The binder covers a patch of strands and loops on a DUF7907 domain-containing protein from Pleosporales. This surface mixes small, aliphatic and aromatic side chains with polar groups, and the starting design, a 75-residue minibinder, meets it mainly through its own strands. All structures and effects on binding described here come from computational prediction rather than measurement.

Target sequence: MKTILAILALSAIGACQEDQKSSPLFQLMIESSNSTLNGTVLGACHQGAVTEGFCYTGKDVAEPPSWSTSFYFNVSSSAEDDIDKQGTIGWTLHGGNFNLTSSMSDLSYDPTSNLAHPIISAGANKYSGNIYFGSCGHLYIADYTDDTTDPATYLNPPAKLENWYICLTRWSYLYWSLVWKVGTKGEPQNPTCQKVRVKRVFNQLASS

Starting design: GPIIYKLDNLEELKKVLKKIKLPDKFKKEIIEAAKNGKKEKLFTYKNGKKVLEIAVFRDDGKIVLVVYEVSPEEQ

Predicted complex (target, then binder):
């Protein structure tokens, strides 16, 4: 029975269900053609004291969320009144007696790599950020200049880029990590990289 | 999870550091970082087969000390 799959695929592409919010917290689900990755969630992974990456967990999005896989969104103070709000991803570091607020900072670049790392840290500025979730919940960065053309062109509205990959990399420690491929053309230099999309899926509160 | 201390002053910090098995040199560096009230300072120290990762920084006038005990096999 393959005809039902084709209809459902068209429905999923053409329309997304409204995010059902019962909590400000969400998981970040991987979408991929690789069935091992697809439908699993990212979690904060230790990259140093008060510093985390976003890492493949192998946990299905339907499993109960944990502290490591629960994120929230901080709207930037410069965000405009539009459908997609500019901001940053927040995460709570849970300690024994206290918790710390952490936020995703600007991407971490290495000039000898074409990968940049999204990094969470305590004390990062939660009032400024340059990431978005689209109407279907997909994580993206806005691009205002298309420099793949001759000459380069100004983009208005900006392009919604989803240059996300899962790669075996080391920022401080080795993980299968979410990374950003720099530029819109070419492939990651790291041969382990697999192209993904990242979708926000809001956590559900227990029903009474 | 890490142990997080939110401390009012340097004397409280010194008391907490006495309970942590670290060389005196690292304790002095942590205290100096807290005195300056600047950017967070990160330290890594092996204690036997365990690794301690320590951050100290100021947040809302408080001294925040974060102590991780991590496994060498995971690092």
């Amino acid at each position: 029975m393959k005809t039902i799959l084709a209809i459902l695929a068209l429905s999923a592409i053409g329309a997304c269900q409204e995010d059902q919010k019962s909590s400000p917290l969400f998981q970040l689900m991987i979408e991929s053609s690789n069935s091992t990755l697809n439908g699993t969630v990212l979690g904060a992974c230790h990259q140093g004291a008060v510093t985390e990456g976003f890492c493949y967990t192998g946990k299905d999005v339907a499993e109960p969320p944990s502290w490591s896989t629960s994120f929230y969104f901080n709207v930037s103070s410069s965000a405009e009144d539009d459908i997609d709000k500019q901001g940053t991803i927040g995460w709570t570091l849970h300690g024994g007696n206290f918790n710390l607020t952490s936020s995703m900072s600007d991407l971490s670049y290495d000039p000898t790599s074409n990968l940049a790392h999204p990094i969470i840290s305590a004390g990062a500025n939660k009032y400024s950020g340059n990431i978005y979730f689209g109407s279907c919940g997909h994580l993206y960065i806005a691009d205002y200049t298309d420099d793949t053309t001759d000459p380069a062109t100004y983009l208005n509205p900006p392009a919604k880029l989803e240059n996300w990959y899962i790669c075996l990399t080391r920022w401080s420690y080795l993980y299968w990590s979410l990374v950003w491929k720099v530029g819109t053309k070419g492939e990651p230099q790291n041969p382990t990289c697999q192209k993904v999309r990242v979708k926000r899926v809001f956590n559900q509160l227990a029903s009474s | 999870g890490p142990i997080i201390y939110k401390l009012d002053n340097l004397e409280e910090l010194k008391k907490v550091l006495k309970k942590i098995k670290l060389p005196d040199k690292f304790k002095k560096e942590i205290i100096e970082a807290a005195k300056n009230g600047k950017k967070e300072k990160l330290f890594t120290y092996k204690n036997g087969k365990k690794v301690l990762e320590i951050a100290v920084f100021r947040d809302d006038g408080k001294i925040v000390l974060v102590v991780y005990e991590v496994s060498p096999e995971e690092q």

Substitutions always refer to the binder, and each design is built from and compared with the best design so far.

## Design 1: E53->L and Q75->K

Together, E53->L and Q75->K give a large predicted loss, and no reliable binding pose remains. E53, in strand 3, had hydrogen-bonded to target H46, Y173 and the backbone of A49, while the terminal Q75 rested against target Y173. A leucine side chain cannot form such bonds, a plausible cause, although the substitutions are not separated.

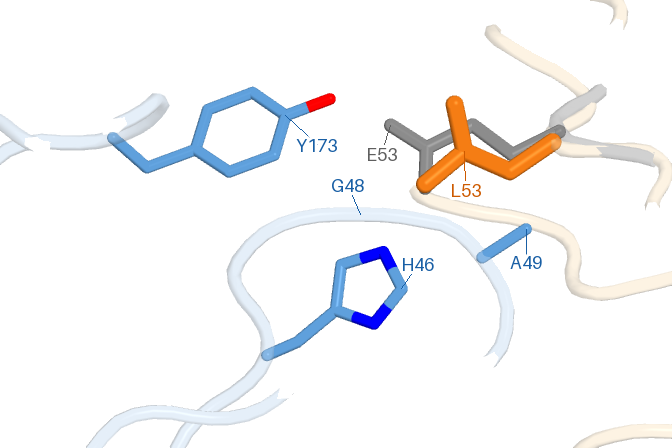
E53->L overlaid on the earlier pose near target H46, G48, A49 and Y173, with the old side chain gray, the new one orange and target residues blue. Here and below, any dashes link polar atoms that lie close in one sampled model; the description keeps to bonds found in a majority of the models.

## Design 2: K6->Y and F57->Y

The design with K6->Y and F57->Y is expected to be a much weaker binder and has no dependable pose. K6, in strand 1, had lain against target F98, and F57, in strand 3, against target A122. Either a bulky ring at position 6 or an added hydroxyl at 57 might fit poorly.

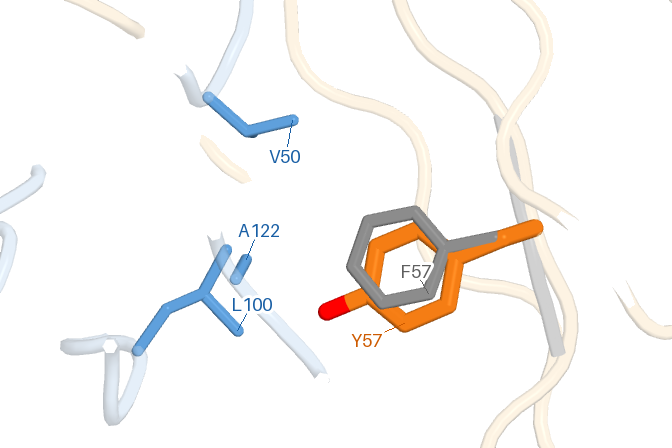
F57->Y overlaid on the earlier pose, with target V50, L100 and A122.

## Design 3: F26->Q and V70->I

The predicted effect of F26->Q with V70->I is positive. Position 26, in helix 2, makes no lasting target contact with either residue. In strand 4, V70 only grazed target H46, whereas the longer isoleucine packs against it. That may explain the gain, though neither change is tested alone. Both are carried forward.

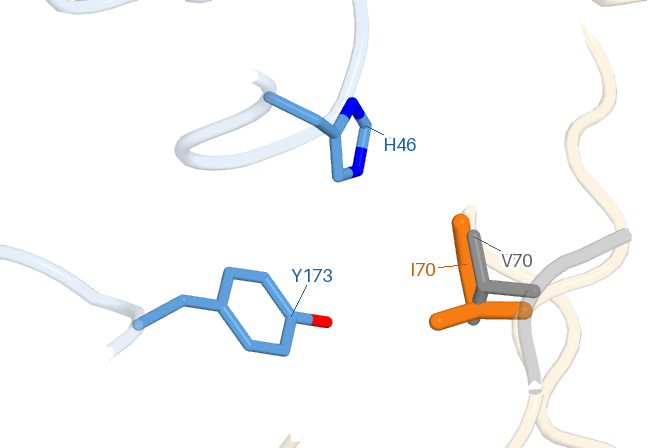
V70->I, with target H46 and Y173.

## Design 4: K6->T, Y68->S and Q75->Y

Combining K6->T, Y68->S and Q75->Y is predicted to be very harmful, leaving the pose uncertain. Y68, in strand 4, had packed against target H46 and A49 and hydrogen-bonded to the backbone of V50. Serine is probably too short to do this, but K6's contact with target F98 and Q75's current hydrogen bond to target R170 are also at stake.

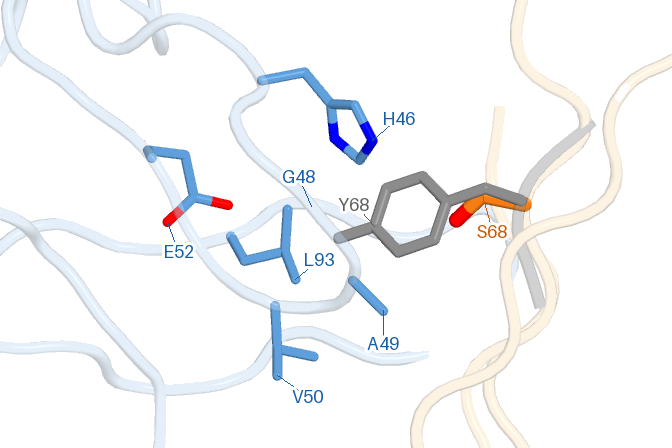
Y68->S overlaid on the earlier pose, with target H46, A49, V50 and their neighbours.

## Design 5: Y68->H and E74->P

Y68->H with E74->P brings a predicted loss. Histidine keeps the contact with target H46 but loses the packing on A49 and the bond to the V50 backbone. New contacts from binder E40 to target G123 and binder E53 to target A49 do not make up the difference. Loop position 74 stays clear of the target, which suggests that tyrosine's reach and hydroxyl matter.

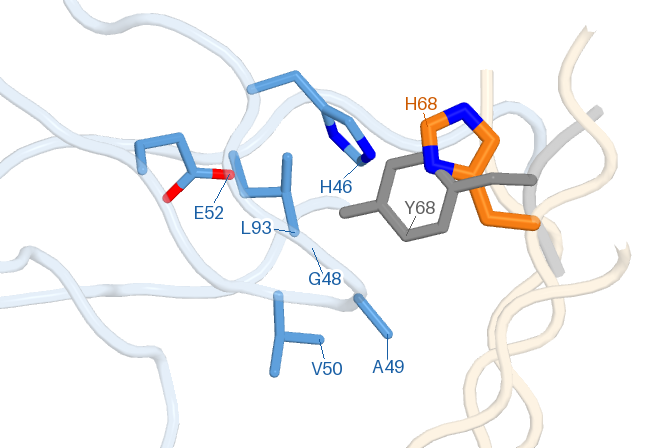
Y68->H, with target H46, A49, V50 and their neighbours.

## Design 6: P2->E and E53->S

P2->E and E53->S have a strongly negative predicted effect, with no credible pose. P2, in the opening loop, had touched target L93 and G95 and shared a backbone hydrogen bond with G96. Glutamate there puts a charge by a nonpolar contact, while serine at 53 is probably too short to bridge target H46 and Y173. Either could be responsible.

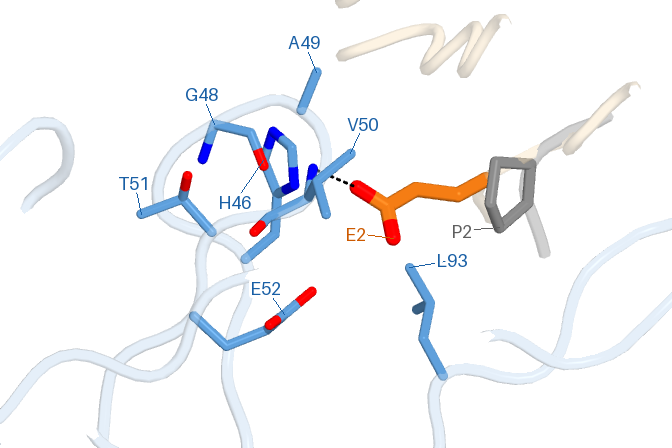
P2->E, with target residues including H46, V50, E52 and L93.

## Design 7: I54->V

I54->V is predicted to be harmless. Both residues at this strand 3 position only brush target A49, so removing a methyl group changes little at the interface. The substitution is not kept.

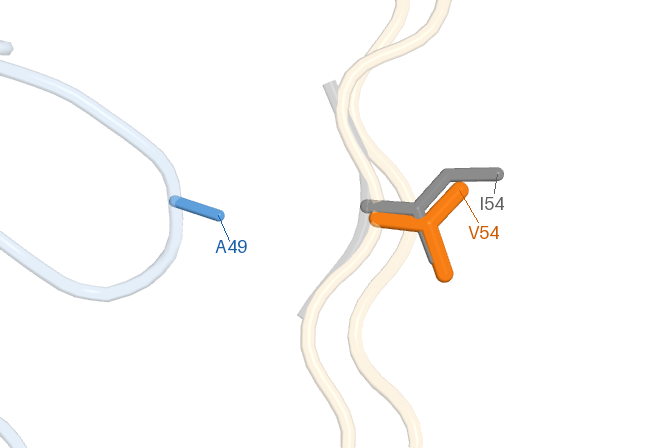
I54->V, with target A49.

## Design 8: I31->V and Q75->I

With I31->V and Q75->I, predicted binding is essentially unchanged, and neither is retained. Position 31, in helix 2, has no stable target contact. Isoleucine at 75 trades the hydrogen bond to target R170 for a glancing contact with Y173, so that bond appears dispensable.

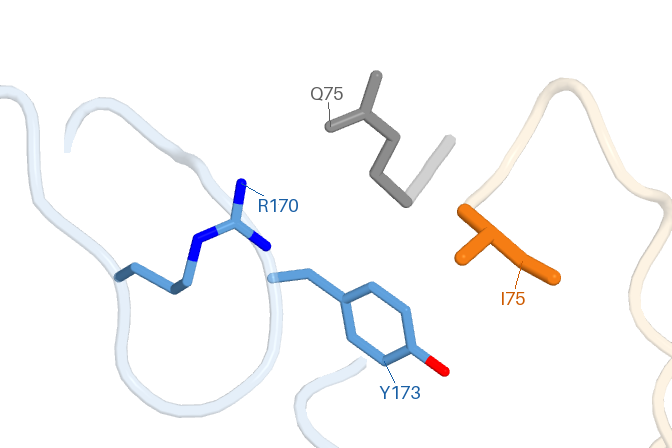
Q75->I, with target R170 and Y173.

## Design 9: D59->Q and V66->A

The design carrying D59->Q and V66->A is expected to be a stronger binder. In strand 3, D59 had no steady contact, whereas the longer, neutral glutamine just reaches target L100, T101 and G123. In strand 4, alanine at 66 largely withdraws from target V50, and binder Y68 now packs there. Added reach, repacking or both may contribute. This becomes the best design so far.

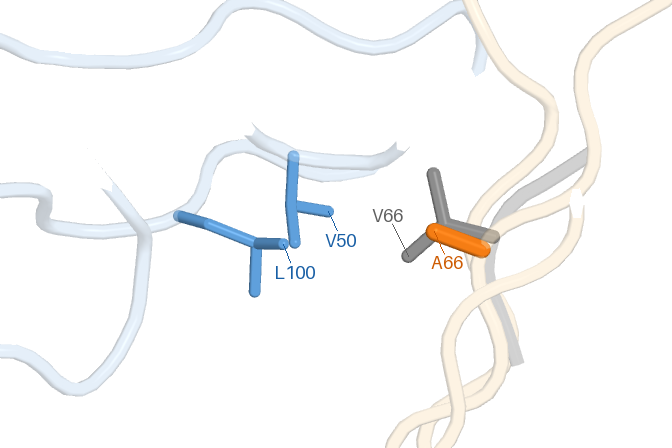
V66->A, with target V50 and L100.

## Design 10: F57->K, V64->D and E74->K

A large predicted loss follows F57->K, V64->D and E74->K, and the binder finds no convincing pose. F57 had covered target V50 and A122, and V64, in strand 4, target L100, while E74 made no lasting contact. Burying charges against these nonpolar residues is the likely cost.

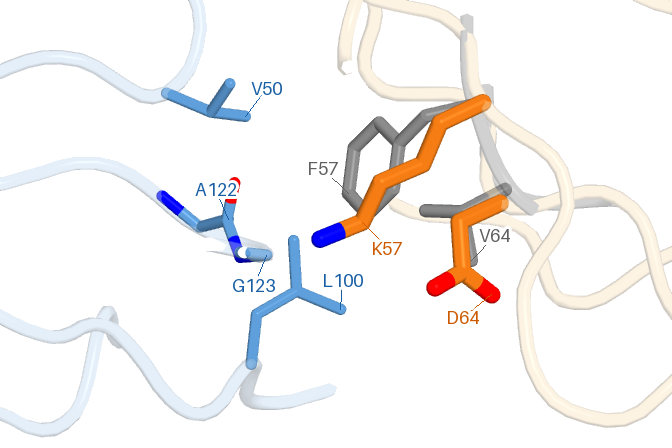
F57->K and V64->D overlaid on the earlier pose, with target V50, L100, A122 and G123.

## Design 11: L42->I

The predicted effect of L42->I is neutral. Leucine, in strand 2, packed against target A49 and isoleucine does not, so this contact seems to contribute little. L42 is retained.

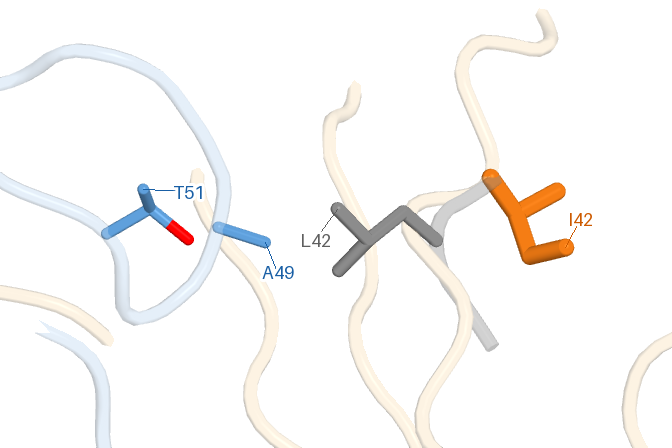
L42->I, with target A49 and T51.

## Design 12: E53->P and I54->V

E53->P with I54->V is predicted to be severely harmful, and the pose becomes unreliable. Since I54->V alone was harmless in an earlier background, proline is the likelier cause. It removes the carboxylate that bonded to target H46, Y173 and the A49 backbone, and it may distort strand 3.

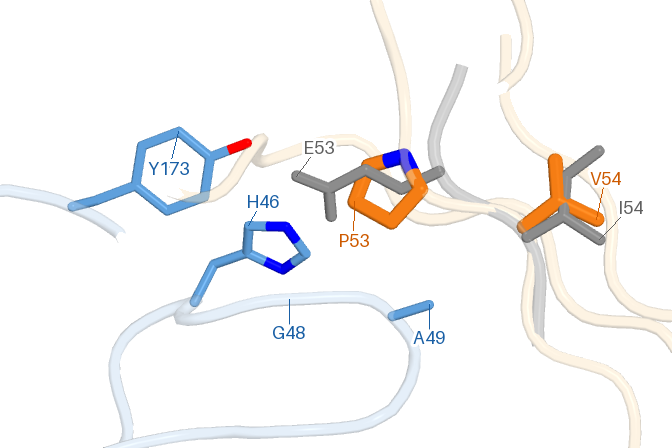
E53->P and I54->V overlaid on the earlier pose, with target H46, G48, A49 and Y173.

## Design 13: L42->G and A55->E

L42->G and A55->E yield what is expected to be a far weaker binder. Glycine loses the contact with target A49, but so did the harmless isoleucine. Glutamate at 55, in strand 3, still lies against target A49 and V50, placing a charge where a methyl group sat. That mismatch may be costly, although glycine could also destabilize strand 2.

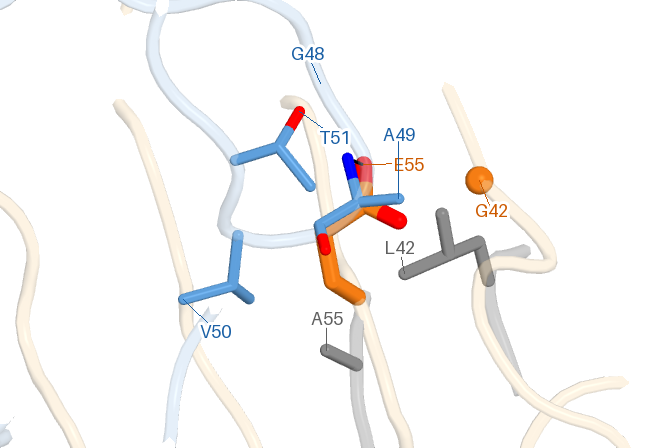
A55->E and L42->G, with target G48, A49, V50 and T51.

## Design 14: K6->P, V64->A and E69->I

The predicted effect of K6->P, V64->A and E69->I is negative. Proline keeps the contact with target F98 but loses the hydrogen bond that K6 now makes to the target N99 backbone. Alanine at 64 no longer reaches target L100, and position 69, in strand 4, stays out of contact. Either lost interaction could account for the result.

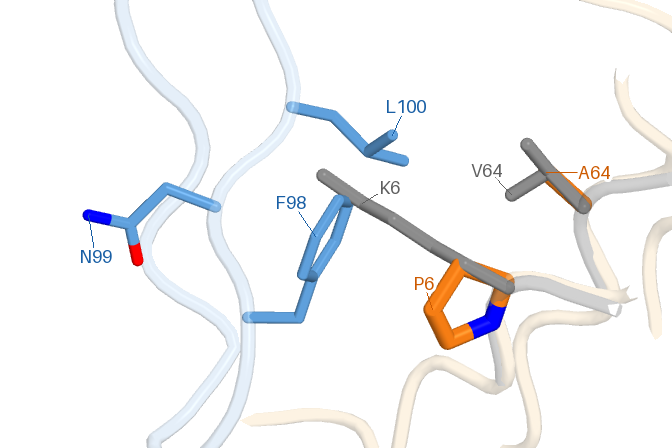
K6->P and V64->A, with target F98, N99 and L100.

## Design 15: K6->P, K41->T and F57->L

K6->P, K41->T and F57->L together give a predicted gain. Proline again keeps target F98 and gives up the bond to N99. Leucine at 57 holds target A122 but releases V50, and position 41, in strand 2, has no steady contact before or after. These contacts do not explain the gain, but proline's acceptance here points to V64->A as the likelier liability in design 14. All three substitutions are carried forward.

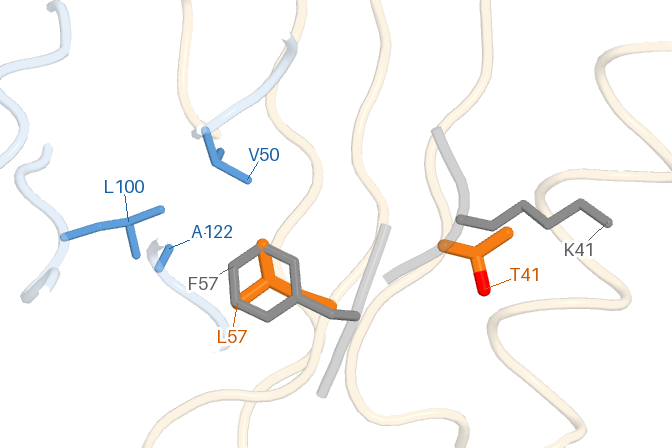
F57->L and K41->T, with target V50, L100 and A122.

## Design 16: V64->E

V64->E alone causes a large predicted loss and leaves no trustworthy pose. A carboxylate replaces the valine that sat against target L100. Together with the aspartate and alanine variants, this suggests that the position needs a nonpolar side chain large enough to reach that leucine.

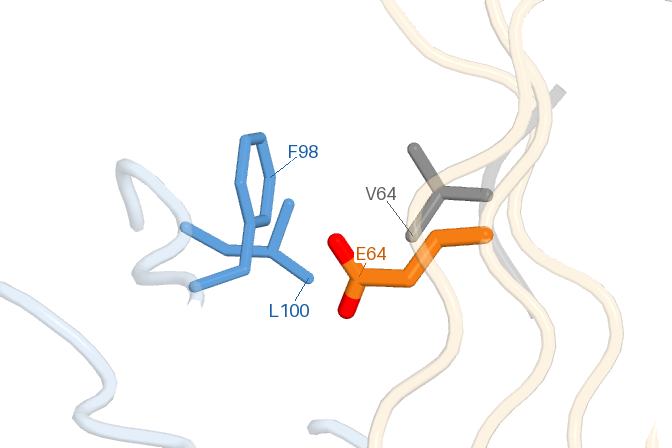
V64->E overlaid on the earlier pose, with target F98 and L100.

## Design 17: E53->R

E53->R is predicted to be very harmful. Arginine still bonds to and packs against target Y173, but loses the hydrogen bonds to H46 and the A49 backbone and the contact with G48. Binder I4, Y68 and I70 also lose their packing on target L100, V50 and H46, respectively. Glutamate's length and ability to accept hydrogen bonds thus seem to help seat the wider interface.

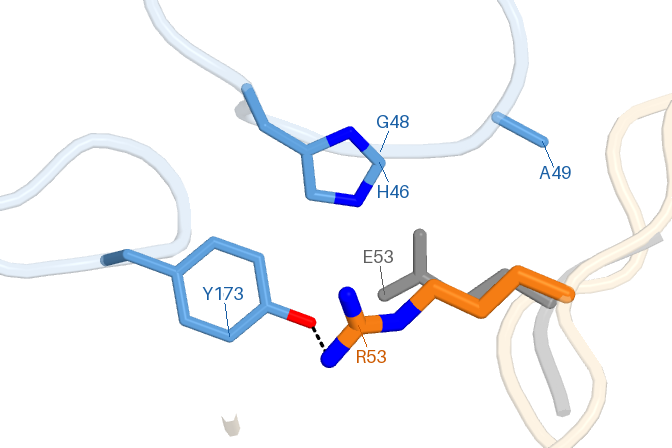
E53->R, with target H46, G48, A49 and Y173.

## Design 18: I54->V

In the present background, I54->V is predicted to be helpful and is kept. Valine still only skims target A49, and binder I70 loses its packing on target H46. The contacts offer no explanation, and the neutral result in design 7 suggests that the benefit depends on context.

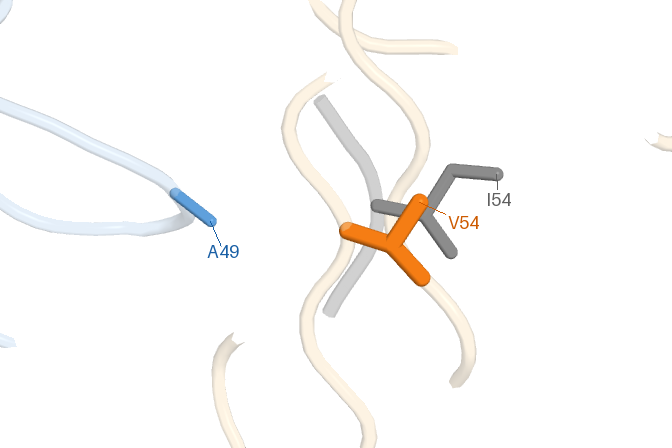
I54->V, with target A49.

## What the target wants from a binder

Design 18 is the best overall, with a confidently modelled interface and much stronger predicted binding than the start. It carries K6->P, F26->Q, K41->T, I54->V, F57->L, D59->Q, V66->A and V70->I.

Final design: GPIIYPLDNLEELKKVLKKIKLPDKQKKEIIEAAKNGKKETLFTYKNGKKVLEVAVLRQDGKIVLAVYEISPEEQ

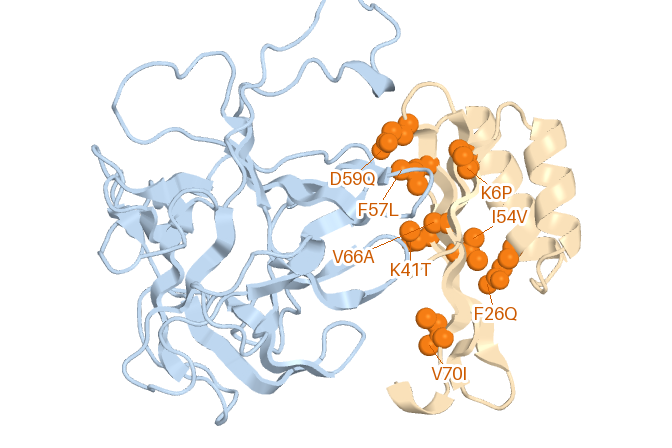
The final complex, with the target pale blue, the binder pale orange and side chains that differ from the start as orange spheres.

The predictions favor two polar anchors in the binder: glutamate at 53, bonding to target H46, Y173 and the A49 backbone, and tyrosine at 68, lying across target H46, A49 and V50 and bonding to the V50 backbone.

Around these anchors, they favor nonpolar side chains of modest size. Binder I4, P6 and V64 cover target F98, with I4 and V64 also meeting L100. Binder A55 fits against target A49 and V50, L57 against A122, and I70 against Y173. Further contacts in the final model are not tested individually: binder Q59 bonds to the backbone of target N99 and T101, K39 bonds to target S121 and the A122 backbone, and T41 touches target A49.

The clearest things to avoid, according to the predictions, are replacing E53 and putting a negative charge at 64. Combined substitutions also argue against shortening Y68 or V64 and against charge at 55 or 57, while the original contacts at 42 and 75 appear expendable.